Editing a nanobody against a DUF5615 domain-containing protein from Planctomycetota

Target sequence: MRFIVDQPVSRKIARILRDAGHDAVHAAELGLATAADEGILDHASRDDRIIITQDADFGTLLAFSNRQYPSVILFRMTNGDPLVQGEILMSILDTVRPSLDAGAIVVIGDRMVRLRRLPIRKPRK

Starting nanobody: EVQLVESGGGLVQPGGSLRLSCAASGGTLRNAEIGWFRQAPGKEREFVAAIDQAEGATAYADSVKGRFTISADNSKNTAYLQMNSLKPEDTAVYYCAKLNSDDDFDWGQGTLVTVSS

Co-folded model of the target and the binder:
Amino acid sequence: MRFIVDQPVSRKIARILRDAGHDAVHAAELGLATAADEGILDHASRDDRIIITQDADFGTLLAFSNRQYPSVILFRMTNGDPLVQGEILMSILDTVRPSLDAGAIVVIGDRMVRLRRLPIRKPRK
Amino acid sequence: EVQLVESGGGLVQPGGSLRLSCAASGGTLRNAEIGWFRQAPGKEREFVAAIDQAEGATAYADSVKGRFTISADNSKNTAYLQMNSLKPEDTAVYYCAKLNSDDDFDWGQGTLVTVSS
């Protein structure tokens, strides 16, 4: 799978994914550390990357902008330890992979993993 | 089903400001996901701004970032769009929307904003 790890998320998450055989980059490695949210979304979509972030604003933007891609994995855990985050991510990745491939927001919380399919149903004109 | 009523539209000069209101009835906006969209004549409806009150998250279209601010007041069951530094390209009918439990939108009827000299 192909990932981009957003600046606030530890570079260790990208390393954990690469060690598991995935194509993962950190936003700082691409010079995107200061890019606007839509610019990051557009880049990830063009380069077929799943965004890994702690910023709930990405989820809100995708839900309301009627986009199917990119898929987003959102960390919403009180424990910010990248080793804990990485362990949980790796434990669920095979389970959520079909949804991430089809377009989804996957939220990793303290008690559960939540999933929202993209795009949200488009309104009639 | 929640009912949404937009207000606050009107005619304003370029560089001016307006605040749109979206009052809800028949349901609460507390912890809701609420957004603003706009539709200019002959164009498709486009996203403007959204707030997810449960997550404490906001999102803005690039074209309005830094000029528009979405907010909500749960005591009044109302969402707001503060529009500053208005431009002629902001002219549109503005719609409030709430994401409902069926992953679909409940829409208001719209309020017209015209930015012109």

The site combined helical target residues (E38, A56, D57, T60, L61, A63, F64), strand residues (L74, V107, R114, R116, R117) and loop residues (R76, P119 to P123). At the start, nanobody F37, F47, A50 and F105 surrounded target F64, while nanobody E33 and E55 paired with target arginines. Numbering runs sequentially along each chain, not by an antibody scheme.

Nothing was measured in a lab, so every structure and effect described here was computed. Each round edited the nanobody and was compared with the current lead, the best design up to then.

1. L to I at position 99, D to N at position 102 and D to E at position 104, all in CDR3, together improved the modelled interface. L99 had only grazed the target, whereas I99 settled against target F64 and I120. The longer E104 lay along target R121 and P123, while position 102 still made no lasting contact. Nanobody D103 and F105 also gained backbone hydrogen bonds to target R121, suggesting a better seated loop. This became the current lead.

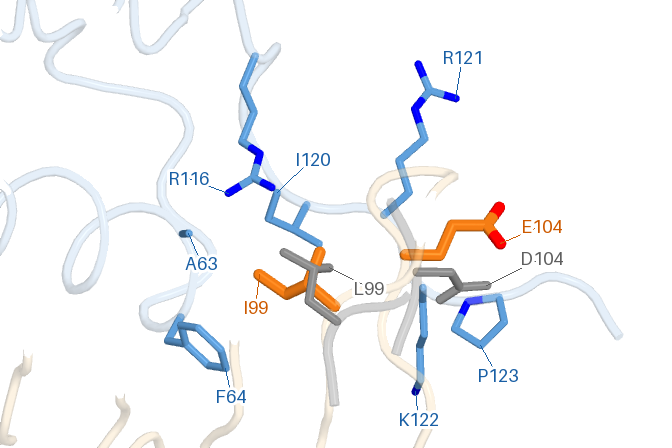
L to I at position 99 and D to E at position 104 near target F64, I120, R121 and P123, with old side chains gray, new ones orange and target residues blue. In every panel, a dashed line is a polar contact in that particular model; the text counts only contacts that most of the models share.

2. E to R at position 55 and T to L at position 58, in CDR2, were predicted to be neutral, and were not kept. E55 had formed salt bridges with target R76 and R114. R55 instead touched target A56 and put a positive charge near R76, so those bridges seemed dispensable here. L58 preserved the hydrogen bond to target D57, which used the nanobody's backbone.

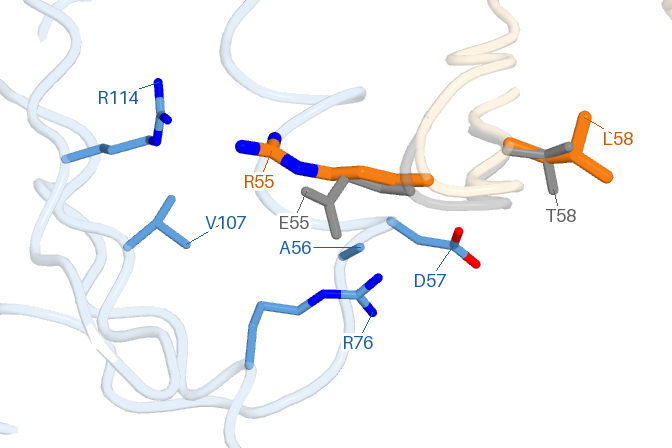
E to R at position 55 and T to L at position 58, with target A56, D57, R76 and R114.

3. With E to Y at position 33 (CDR1) and T to N at position 58, computed binding went down. Y33 contacted target A63, F64 and R116 but gave up E33's salt bridge to R116, while N58 kept the bond to target D57. Nanobody N102 and D103 gained hydrogen bonds to target R117, and D103 left target I120. These mixed changes did not clearly explain the drop, and the lead stood.

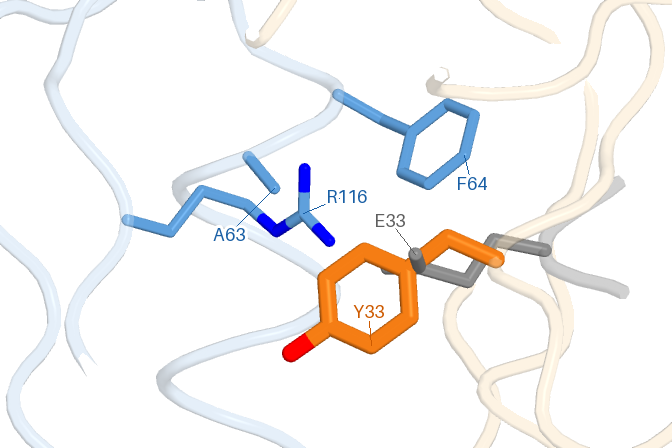
E to Y at position 33, beside target A63, F64 and R116.

4. I to L at position 34, I to L at position 99 and E to S at position 104 were predicted to weaken binding and were dropped. CDR1 position 34 only brushed target F64 either way, and L99 still reached F64 and I120. The short S104, however, lost E104's contacts with target R121 and P123, and nanobody F105 lost its backbone bond to R121.

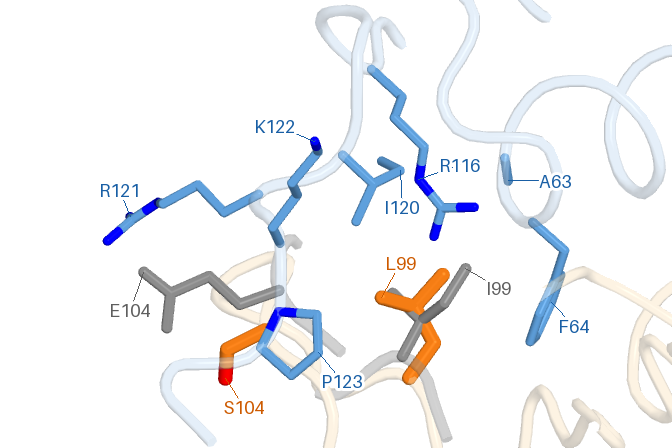
I to L at position 99 and E to S at position 104, with target F64, I120, R121 and P123.

5. I to L at position 99 and E to S at position 104, on their own, were predicted to be harmful, so the previous loss did not require the position 34 edit. L99 held target F64 but not I120, S104 hardly reached target R121, and the F105 backbone bond again disappeared. The lead kept I99 and E104, which as a pair appeared to support that bond.

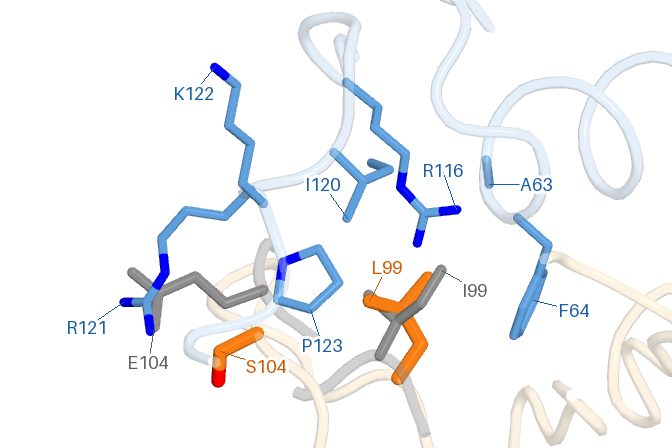
I to L at position 99 and E to S at position 104, near target F64, I120 and R121.

6. After A to L at position 59 and F to Y at position 105, the modelled interface deteriorated sharply. The variant could not be placed reliably, leaving only the old contacts to reason from. A59 had sat against target T60 and L61, and F105 against target F64 and I120. Either extra bulk or a hydroxyl in a greasy spot could have been responsible. The lead was unchanged.

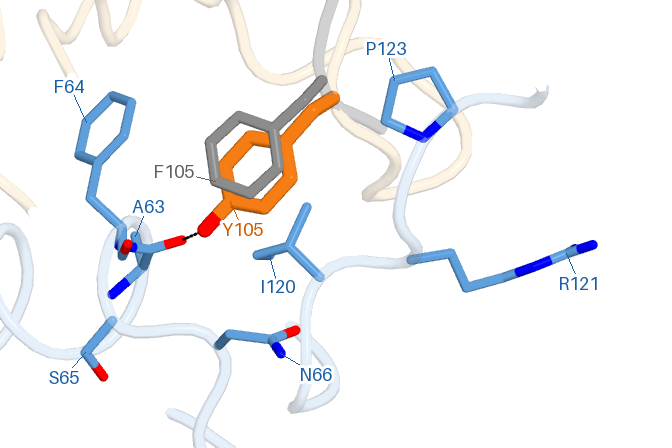
F to Y at position 105, near target F64, I120 and R121.

7. D to T at position 103 and F to H at position 105 were predicted to be strongly deleterious and were discarded. No dependable binding mode emerged. T cannot form D103's salt bridge with target R116, and the smaller, more polar H probably suited target F64 and I120 less well than F had.

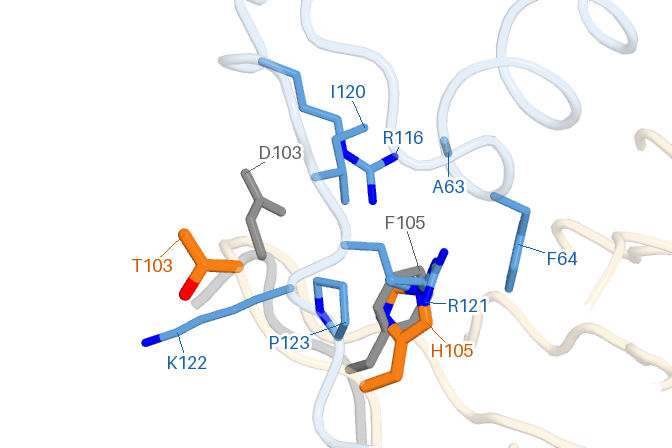
D to T at position 103 and F to H at position 105, with target F64, R116 and I120.

8. A to W at position 50, A to S at position 57 and D to Q at position 103 sent computed binding far down and were rejected. The arrangement of the complex became uncertain. A50 had touched target F64, possibly leaving no room for W, and A57 had rested on target A56 and D57. Q103 also removed the charge facing target R116, so blame could not be assigned.

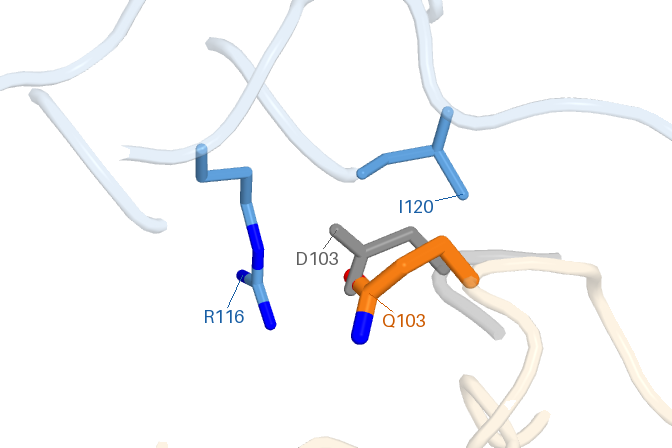
D to Q at position 103, overlaid on the earlier design's pose, near target R116 and I120.

9. S to D at position 101, D to G at position 103 and F to R at position 105 were predicted to weaken binding greatly. There was no trustworthy complex to inspect. S101 had made no stable contact, but G103 removed the acid paired with target R116, and R105 replaced a hydrophobic ring with a positive charge beside a basic target loop. None was kept.

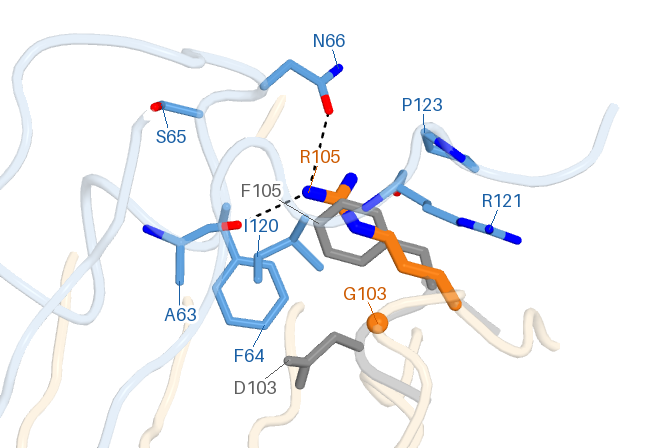
D to G at position 103 and F to R at position 105, with target F64, I120 and R121.

10. D to E at position 52 and E to H at position 104 were predicted to be very harmful, and the lead stayed. The variant found no convincing placement. D52, in CDR2, had only skimmed target T60, while E104 had lain against target R121 and P123. Losing that long acid was a plausible cause, though the longer E52 could also have interfered.

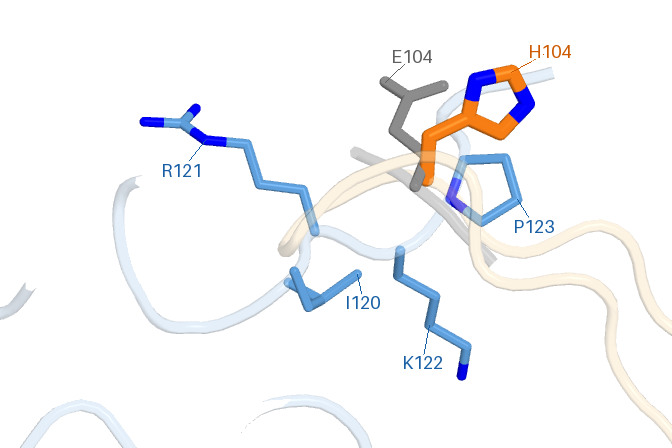
E to H at position 104, overlaid on the earlier design's pose, near target R121 and P123.

11. E to M at position 33 and E to Y at position 55 were predicted to strengthen binding. Both traded salt bridges for packing. M33 spread across target T60, A63, F64 and R116, perhaps fitting better than round 3's rigid Y because it can flex. Y55 lay against target A56, R76 and V107. Nanobody D103 left target I120 and gained a hydrogen bond to the backbone of target R117. This became the current lead.

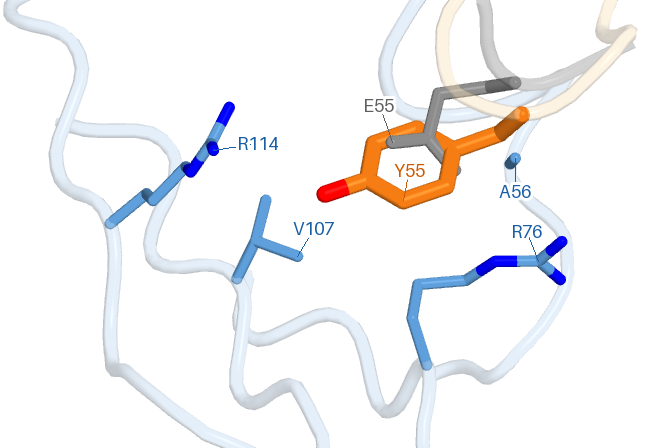
E to Y at position 55, among target A56, R76, V107 and R114.

12. With Y to E at position 55 and A to G at position 57, computed binding went up. E55 regained its backbone hydrogen bond to target R76 and its salt bridges with R76 and R114, and also contacted target L74 and V107. G57 made only glancing contact with target A56 and D57, where A57 had packed, so losing the methyl may have let CDR2 settle differently. Both edits joined M33 in the current lead.

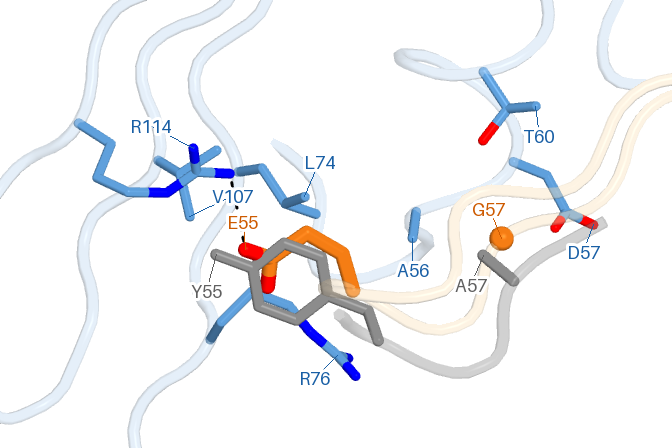
Y to E at position 55 and A to G at position 57, with target A56, D57, L74, R76, V107 and R114.

13. G to P at position 57 and A to G at position 59 made the modelled interface deteriorate badly and were set aside. No reliable pose remained. P restricts the backbone where G had left it free, and G59 lacked the methyl that had met target T60 and L61. Either could have unseated CDR2.

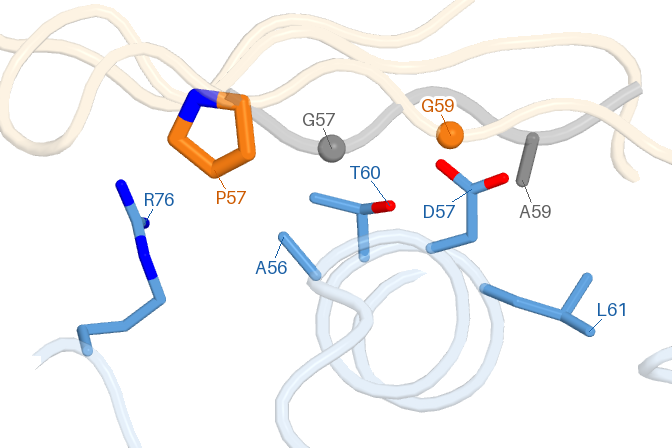
G to P at position 57 and A to G at position 59, beside target A56, D57, T60 and L61.

14. D to Y at position 52 and E to F at position 55 were predicted to be highly deleterious and were not adopted. How the chains met became unclear. F55 could not pair with target R76 and R114, but R and Y had been tolerated there. Suspicion therefore leaned toward the bulky Y52 near target T60, although that edit was not isolated.

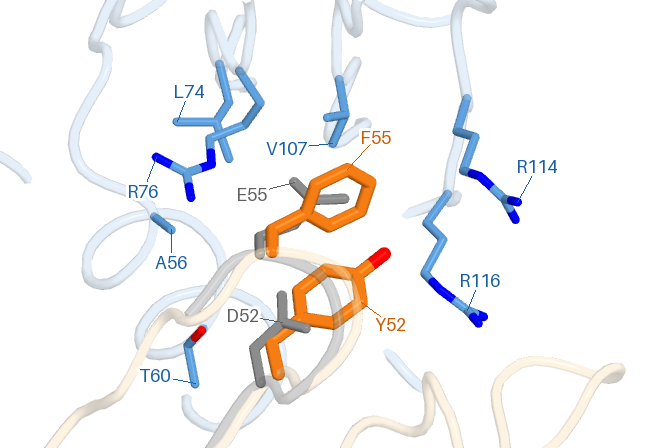
D to Y at position 52 and E to F at position 55, with target T60, R76, V107 and R114.

15. M to E at position 33 and D to G at position 103 lowered computed binding steeply, leaving the lead in place. E33 recovered its salt bridge with target R116 but lost M33's contacts with target T60 and A63. G103 kept the backbone bond to target R121, yet lost D103's salt bridge to R116 and hydrogen bond to R117. The acid at 33 apparently could not offset these losses.

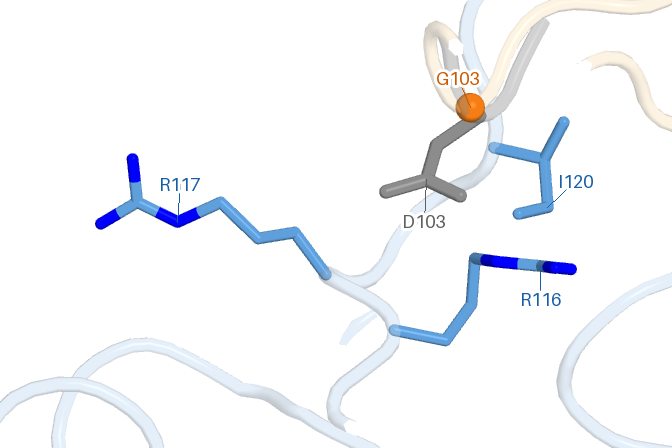
D to G at position 103, near target R116, R117 and I120.

16. G to H at position 35 and G to T at position 57 were predicted to be severely harmful and were dropped. The complex could not be modelled with confidence. G35 had been just within reach of target F64, and G57 of target A56, D57 and T60, so the added side chains may have crowded the interface.

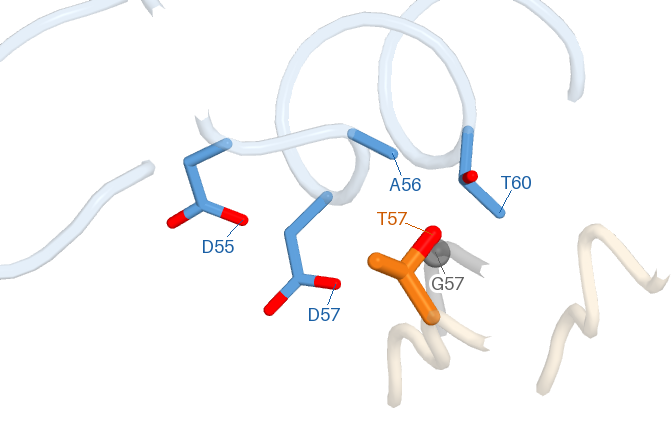
G to T at position 57, overlaid on the earlier design's pose, near target A56, D57 and T60.

17. A to L at position 97 and F to L at position 105, in CDR3, were predicted to weaken binding markedly and were rejected. L97 pressed on target F64, which A97 had only grazed. L105 kept target I120, K122 and the backbone bond to R121 but lost F64, and nanobody M33 lost target T60. The new leucine contact seemingly did not replace the aromatic one.

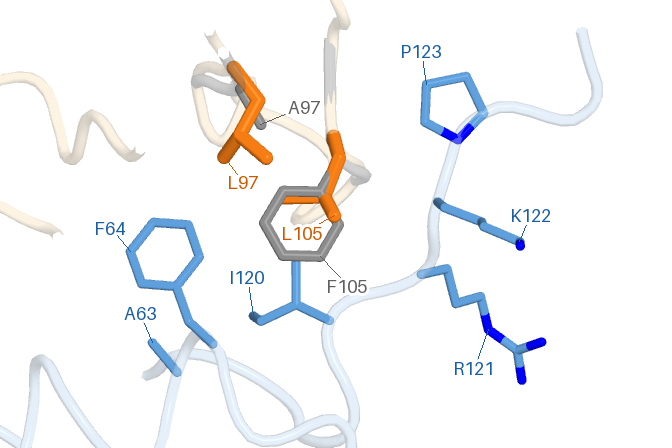
A to L at position 97 and F to L at position 105, with target F64, I120 and K122.

The best design came from round 12. It carried M33, G57, I99, N102 and E104, had a confidently modelled interface, and was predicted to bind far better than the start.

Final nanobody: EVQLVESGGGLVQPGGSLRLSCAASGGTLRNAMIGWFRQAPGKEREFVAAIDQAEGGTAYADSVKGRFTISADNSKNTAYLQMNSLKPEDTAVYYCAKINSNDEFDWGQGTLVTVSS

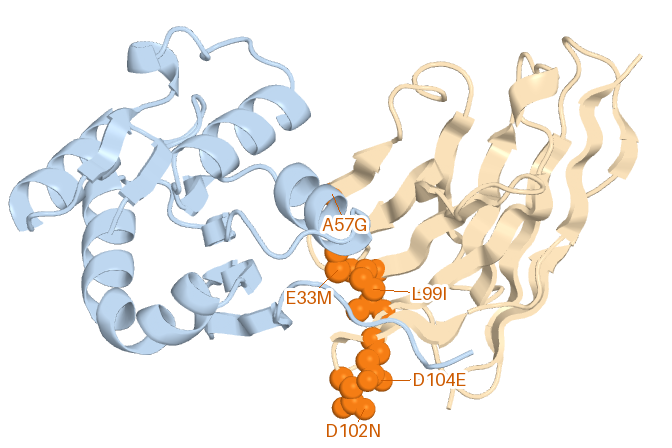
The final complex, with the target pale blue, the nanobody pale orange and side chains that differ from the start as orange spheres.

Edits always came in groups, so single-position preferences remain inferences. The predictions favored enclosing target F64 with hydrophobic nanobody residues: M33, F37, F47, A50, I99 and the aromatic F105. They favored CDR3 backbone hydrogen bonds to target R121, with D103 pairing with target R116 and the long acid E104 pairing with R121. In CDR2, they favored small residues against the target helix, G57 and A59, and a backbone bond from position 58 to target D57. E55 suited target R76 and R114, though that position tolerated other chemistry. The predictions argued against replacing D103, E104 or F105, adding bulk at 35, 50, 52, 57, 59 or 97, and stripping position 59 down to G.